# Nanobody design against a DUF1330 domain-containing protein from Stappiaceae

Target sequence: MKKGYIVARVQIHDPEGFKTYLDIGLPSLDRFGGRSLVLGGQYTTFEGQERERHVVIEFDSYQTALDCYNSPEYQAAAEIRKRYAETDLVVVEGT

Starting nanobody (the binder), numbered sequentially: EVKLVESGGGLVQPGGSLRLSCAASGSLSNLLLVGWYRQTPGKQRDLVADILLAGNTFYGDSVKGRFTISRDNTKNTVYLQMNSLKPEDTAVYYCYGIDRSGNRYWGQGTQVTVSS

The two are predicted to dock like this:
Amino acid sequence: MKKGYIVARVQIHDPEGFKTYLDIGLPSLDRFGGRSLVLGGQYTTFEGQERERHVVIEFDSYQTALDCYNSPEYQAAAEIRKRYAETDLVVVEGT
Amino acid sequence: EVKLVESGGGLVQPGGSLRLSCAASGSLSNLLLVGWYRQTPGKQRDLVADILLAGNTFYGDSVKGRFTISRDNTKNTVYLQMNSLKPEDTAVYYCYGIDRSGNRYWGQGTQVTVSS
């Protein structure tokens, strides 16, 4: 079965606000079986706009990733994230 | 579990001031984010301001410079000081909070009317 992914690039404007998002958001990912393949690791930007944090979370399916993103718990965290960081986030199916 | 109760709404003239209070029934320090939304009839709720447990604040563009949010965890109360009020600030104001588990809490609302 094809996996599902949350892929995000983040620019943090307020580190304490972003930490508050992580405190709520990371446990909600775990509840949906999310596996962190990339979570703020070392990076080199070769093309496009610079972002300081890169995230890839793997789920058992595309629908599971969507369900996680749309969950009440994650959406509460996302409200905080959007106020204190700029994020390009997509849910995408793998091969 | 937290219950949020607003007070301090009322009728005020343009240019006037009001201070809203939001009392929490449980410890306010259990809320990582607390703040205020407002709603006019027929429209969606709009963010007014919020404040993190760490003290960081965020304001909607239409209220920046006129409104100030603060929290007093020892009194379990969040305050919204509203200065230089305009008729467009007329709305029901709701206290809102998010706890560490991501649970969201809403108050019942308090009416603010800015009219001559």
């Amino acid at each position: 079965m094809k996996k599902g992914y949350i892929v995000a690039r983040v620019q943090i404007h307020d580190p304490e606000g972003f930490k508050t998002y992580l405190d709520i958001g990371l446990p909600s990912l775990d509840r949906f079986g999310g596996r962190s393949l990339v979570l703020g690791g070392q990076y080199t930007t070769f093309e496009g706009q610079e972002r300081e944090r890169h995230v890839v979370i793997e789920f058992d399916s595309y629908q599971t990733a969507l369900d996680c993103y749309n969950s009440p718990e994650y959406q509460a965290a996302a409200e905080i994230r959007k106020r204190y960081a700029e994020t390009d986030l997509v849910v995408v199916e793998g091969t | 579990e937290v219950k949020l109760v607003e007070s301090g709404g009322g009728l005020v003239q343009p240019g006037g001031s009001l201070r809203l209070s939001c009392a929490a029934s449980g410890s306010l320090s259990n809320l990582l984010l607390v703040g205020w939304y407002r709603q006019t009839p027929g429209k969606q709720r709009d963010l007014v301001a919020d404040i993190l447990l760490a003290g960081n604040t965020f304001y909607g563009d239409s209220v920046k410079g006129r409104f100030t949010i603060s929290r007093d965890n020892t009194k379990n109360t969040v305050y919204l000081q509203m200065n230089s009020l305009k008729p467009e600030d007329t709305a029901v104001y709701y206290c809102y909070g998010i706890d560490r588990s991501g649970n969201r809490y809403w108050g019942q609302g308090t009416q603010v009317t800015v009219s001559s």

All structures and outcomes below are computed predictions, and none has been tested experimentally.

Step 1. N56S/S101N changes the binder's Asn56 in CDR2, which hydrogen-bonds to Asp14 in a target loop, and Ser101 in CDR3, which grazes target Glu73. The predicted verdict is improved binding, and this variant becomes the baseline. Ser56 hydrogen-bonds to both Asp14 and target Glu16, while Asn101 remains peripheral. A hydroxyl serving two carboxylates may explain the gain, although neither edit is tested alone.

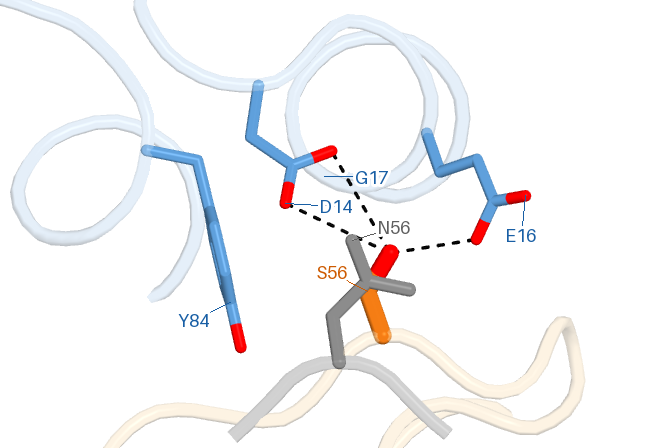
N56S beside target Asp14 and Glu16, with the old side chain gray, the new one orange and target residues blue. In every panel, a dashed line is a polar contact in that particular model; only those that persist from model to model count as bonds in the text.

Step 2. L33Y replaces a CDR1 leucine that rests on Ile80 in a target helix. The edit is predicted to strengthen binding greatly and joins the baseline. Tyr33 still lies against Ile80, perhaps covering it better. Elsewhere, binder Arg100 gains a salt bridge to target Asp23, binder Arg104 moves its hydrogen bond from the target backbone at Gln75 to Pro72, and binder Tyr37 loses its bond to target Arg83.

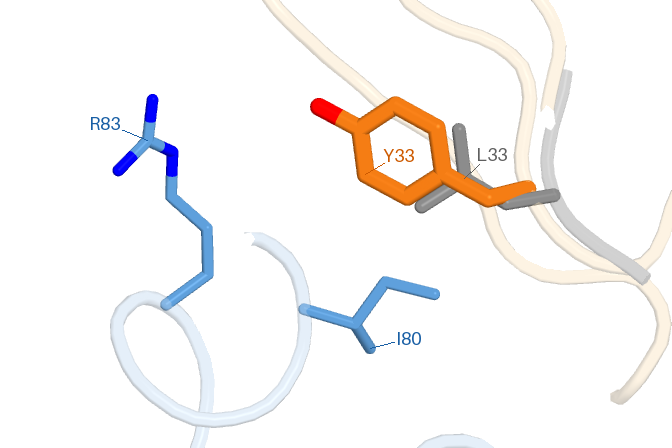
L33Y with target Ile80 and Arg83.

Step 3. L52N/A54R alters CDR2, where Leu52 touches target Thr20 and Tyr84, and Ala54 touches target Glu16. The predicted consequence is a large loss, so the baseline stands. No reliable binding geometry emerges. Either the loss of nonpolar surface at 52 or crowding at 54 could be responsible.

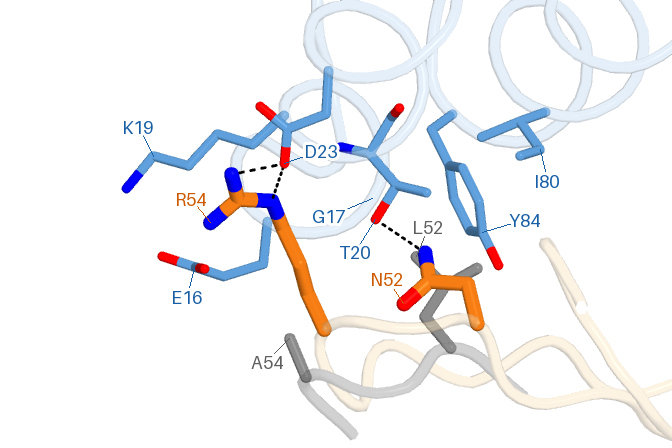
L52N/A54R near target Glu16, Thr20 and Tyr84.

Step 4. A54G removes the binder methyl group that contacts target Glu16. The variant shows a computed gain in affinity and is carried forward. The backbones of binder Gly54 and Ser56 now hydrogen-bond to Glu16, and binder Leu52 also meets it. Glycine probably lets the loop settle closer around the carboxylate.

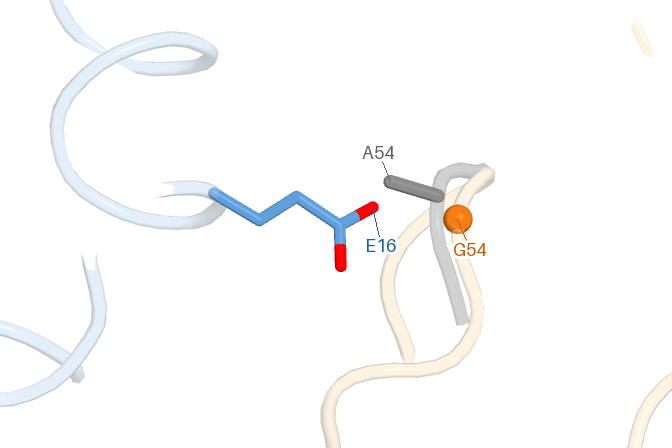
A54G beside target Glu16.

Step 5. L32F/L52M changes CDR1 Leu32, which lies on target Thr20 and Ile24, and CDR2 Leu52, which lies on target Glu16 and Tyr84. The variant is predicted to perform far worse than the baseline and is dropped. Its placement is uncertain. Both replacements are hydrophobic, so shape is a likelier cause than polarity.

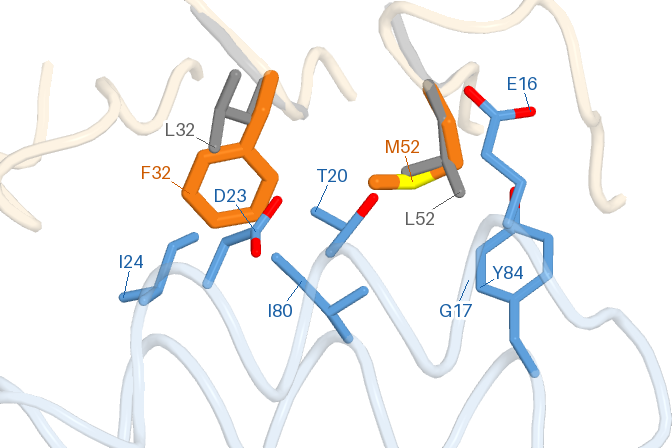
L32F/L52M laid over the baseline pose, near target Thr20, Ile24 and Tyr84.

Step 6. D50N neutralizes a CDR2 aspartate that forms a salt bridge with target Arg83 and a hydrogen bond with target Tyr84. The computed verdict is sharply reduced binding, and Asp50 stays. The variant has no dependable pose. Because asparagine is nearly the same size, the missing charge is the likely cause.

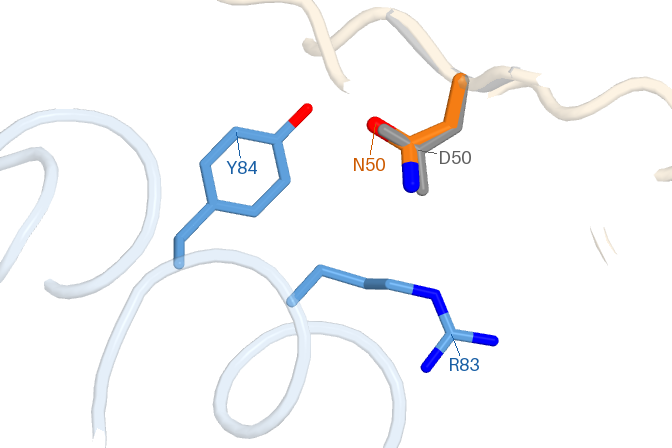
D50N laid over the baseline pose, with target Arg83 and Tyr84.

Step 7. L32M replaces the binder leucine on target Thr20 and Ile24. It leaves predicted binding about unchanged, and the baseline keeps leucine. Met32 touches the same two residues, suggesting that a flexible nonpolar chain of similar volume serves equally well.

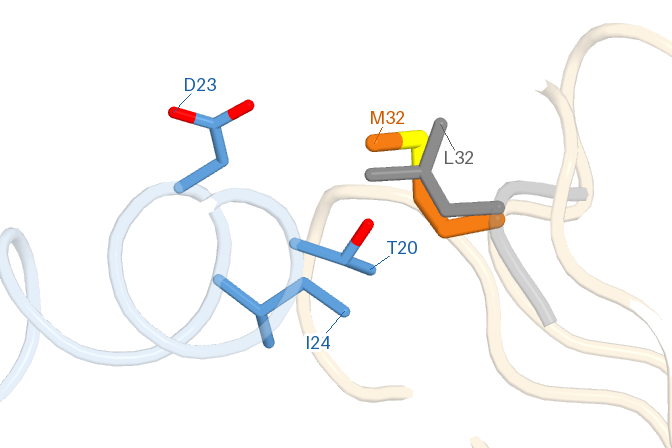
L32M with target Thr20, Asp23 and Ile24.

Step 8. I98W enlarges a CDR3 residue seated on Ala76 and Ile80 of a target helix. The modelled result is a large loss, and the edit is rejected. The binder cannot be placed with confidence. This site may depend on the compact shape of isoleucine, which an indole ring cannot reproduce.

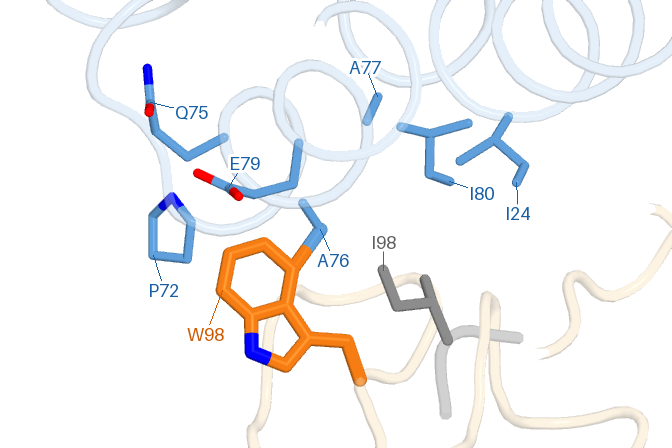
I98W near target Ala76, Glu79 and Ile80.

Step 9. R104H replaces a CDR3 arginine that pairs with target Glu79, touches target Ala76 and hydrogen-bonds to the backbone of target Pro72. The variant shows a large predicted drop in affinity and is discarded. His104 only brushes Pro72 and Ala76, and the binder shifts. Its Ile98 trades Ala76 for target Ile24, its Tyr96 loses a hydrogen bond to Glu79, and its Leu32 leaves target Thr20. Histidine, shorter and mostly neutral, apparently cannot hold this anchor.

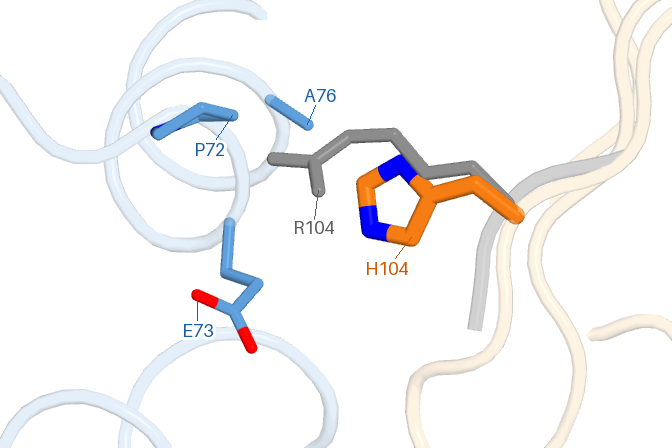
R104H near target Pro72 and Ala76, with the baseline binder laid over the variant's pose.

Step 10. N101R/R104W changes binder Asn101, in marginal contact with target Ile24 and Glu73, and Arg104, the partner of target Glu79. The variant is expected to bind far less well than the baseline, which is retained. No credible pose results. Loss of the salt bridge would fit step 9, but the edits are not separated.

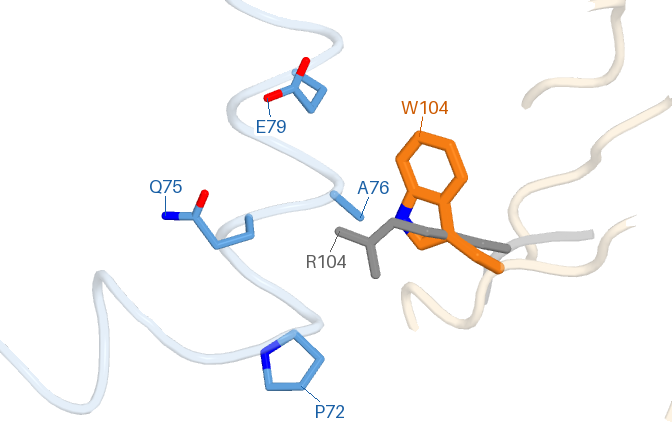
R104W with target Pro72, Ala76 and Glu79.

Step 11. L32F alone puts a ring in place of the binder leucine on target Thr20 and Ile24. The predicted verdict is much weaker binding, so Leu32 remains. The complex has no well-defined arrangement. Since methionine is tolerated, the ring's rigid bulk is the probable fault. This edit could by itself account for step 5.

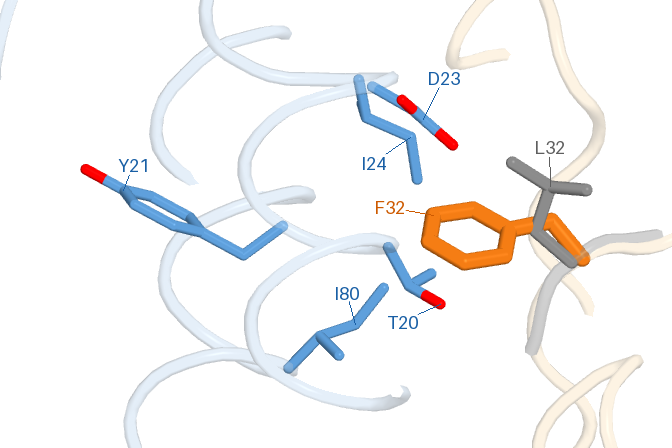
L32F laid over the baseline pose, near target Thr20 and Ile24.

Step 12. L53Y/G102R changes CDR2 Leu53, which skims target Glu16, and CDR3 Gly102, which skims target Ile24 and Ala76. The pair greatly weakens modelled binding and is not kept. Tyr53 stays marginal, while Arg102 touches target Ile24 and Pro27 and hydrogen-bonds to the backbone of target Asp23. However, the pose shifts: binder Leu32 leaves target Thr20 and Ile24, and binder Tyr96 loses its bond to target Glu79. The new contacts seem to displace more useful ones.

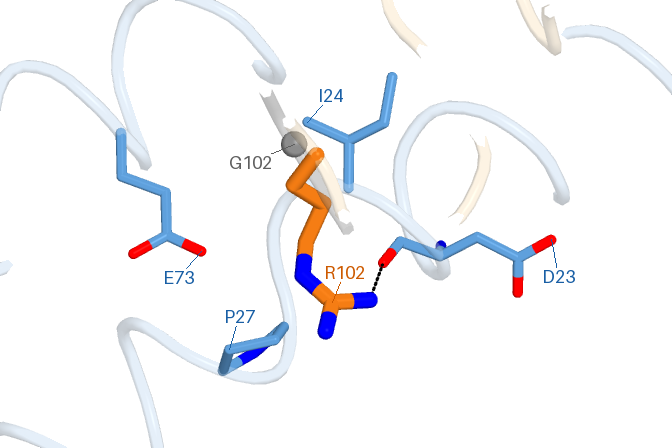
G102R near target Asp23, Ile24 and Pro27, with the baseline binder laid over the variant's pose.

Step 13. D50N/G102I alters binder Asp50, the partner of target Arg83 and Tyr84, and Gly102, close to target Ile24 and Ala76. The computed consequence is a large loss, leaving the baseline as it is. The binder's position is unresolved. D50N does comparable damage alone, so little can be inferred about Ile102.

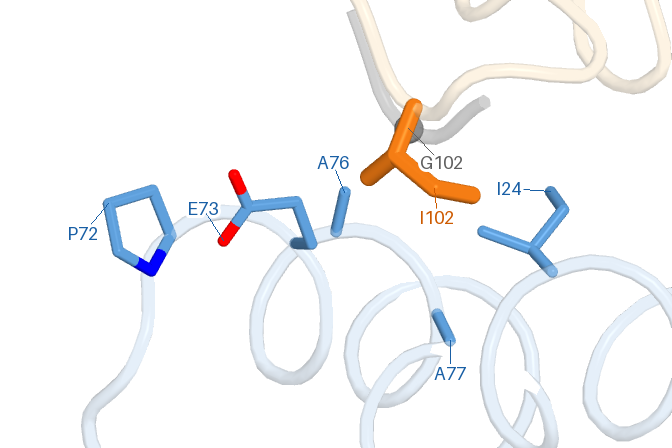
G102I laid over the baseline pose, near target Ile24 and Ala76.

Step 14. I98L swaps the binder isoleucine on target Ala76 and Ile80 for its isomer. Predicted affinity falls steeply, and isoleucine is retained. Leu98 keeps both contacts and adds target Ile24, but binder Tyr96 and Arg104 lose their polar links to target Glu79. Moving the branch point may be enough to disturb these neighbors.

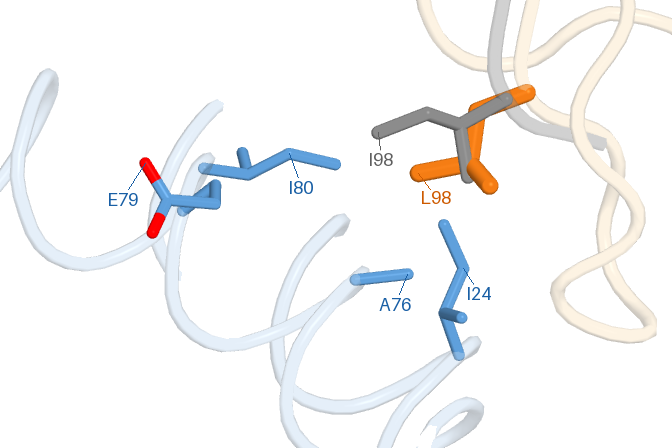
I98L with target Ile24, Ala76, Glu79 and Ile80.

Step 15. L53E/S56I changes binder Leu53, at the fringe of target Glu16, and Ser56, which hydrogen-bonds to target Asp14 and Glu16. The variant is predicted to fare far worse than the baseline and is set aside. It yields no trustworthy pose. Removing a hydroxyl from this acidic patch and adding a negative charge nearby are both plausible causes.

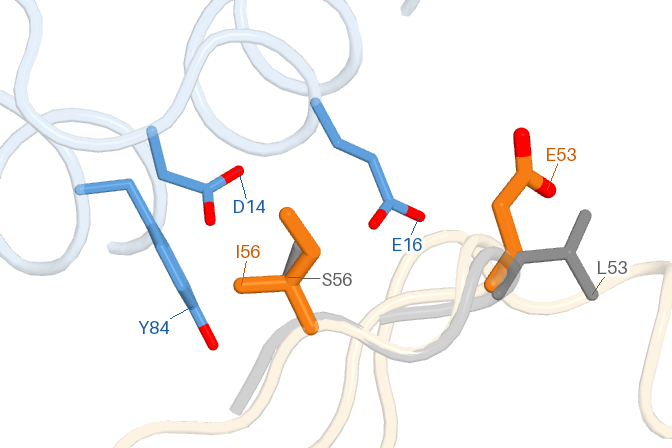
L53E/S56I laid over the baseline pose, near target Asp14 and Glu16.

Step 16. L52F replaces the CDR2 leucine that contacts target Glu16 and Tyr84. The modelled verdict is greatly reduced binding, and Leu52 stays. No convincing complex forms. The space may closely match leucine, consistent with the losses for the paired edits carrying asparagine or methionine here.

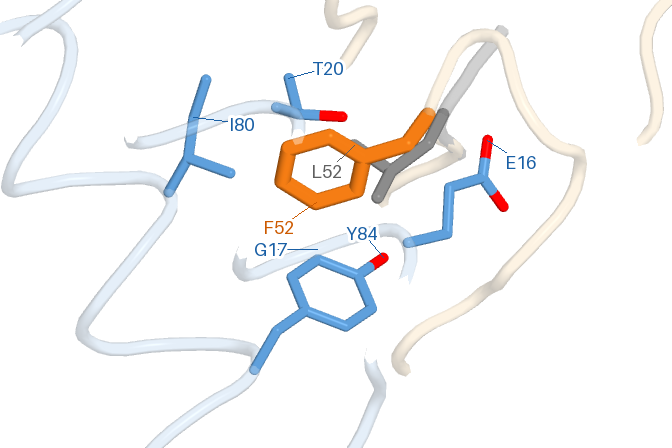
L52F laid over the baseline pose, near target Glu16, Thr20 and Tyr84.

Step 17. G102N adds a side chain where the binder passes close to target Ile24 and Ala76. It is predicted to weaken binding severely and is not adopted. Asn102 touches Ile24 and hydrogen-bonds to its backbone. Meanwhile, binder Ile98 moves from Ala76 to Ile24, and the binder's Leu32 and Tyr96 lose their links to target Thr20 and Glu79, respectively. As in step 12, a side chain here seems to push the interface out of register.

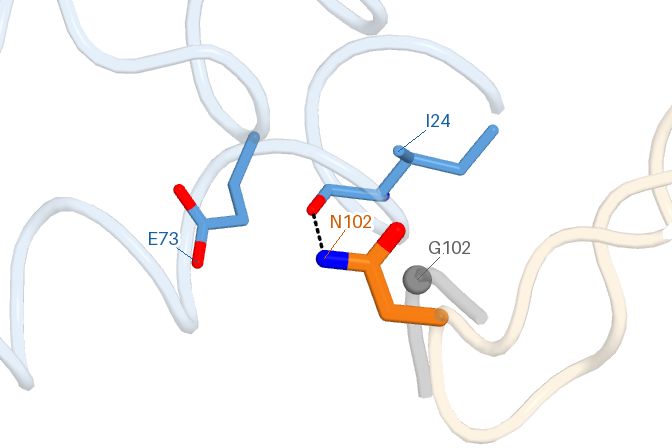
G102N near target Ile24 and Glu73, with the baseline binder laid over the variant's pose.

Step 18. I98F puts a phenyl ring in place of the binder isoleucine on target Ala76 and Ile80. The predicted consequence is a large loss, and the baseline holds. The pose is indeterminate. With tryptophan and leucine also disfavored, the site appears to need isoleucine's particular shape.

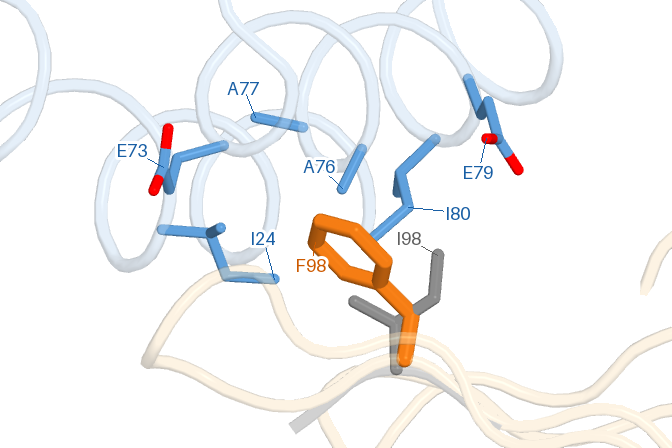
I98F laid over the baseline pose, near target Ala76, Glu79 and Ile80.

The best design overall is the step 4 variant, which carries L33Y/A54G/N56S/S101N. It is predicted to bind far better than the starting nanobody, with moderate confidence in the modelled interface.

Final sequence: EVKLVESGGGLVQPGGSLRLSCAASGSLSNLLYVGWYRQTPGKQRDLVADILLGGSTFYGDSVKGRFTISRDNTKNTVYLQMNSLKPEDTAVYYCYGIDRNGNRYWGQGTQVTVSS

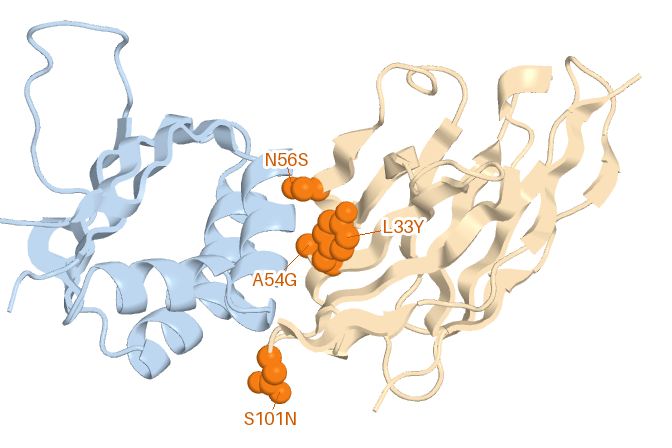
The final complex, with the target pale blue, the binder pale orange and side chains that differ from the start as orange spheres.

On this mostly helical target surface, the predictions favor charged anchors around closely fitted nonpolar contacts. Target Arg83 calls for a carboxylate at binder position 50, flanked by binder Leu47 and Phe58. Target Glu79 calls for binder Arg104, supported by a hydrogen bond from binder Tyr96. The target's acidic Asp14 and Glu16 suit a small donor and an accessible backbone, supplied by binder Ser56 and Gly54.

Among the nonpolar contacts, the predictions favor binder Tyr33 on target Ile80, binder Ile98 on target Ala76 and Ile80, and binder Leu52 against target Tyr84. Target Thr20 and Ile24 accept leucine or methionine at binder position 32. The changes to avoid in the binder are neutralizing either charged anchor, placing aromatic rings at 32, 52 or 98, rebranching Ile98, and adding a side chain at Gly102, where new contacts come at the expense of established ones.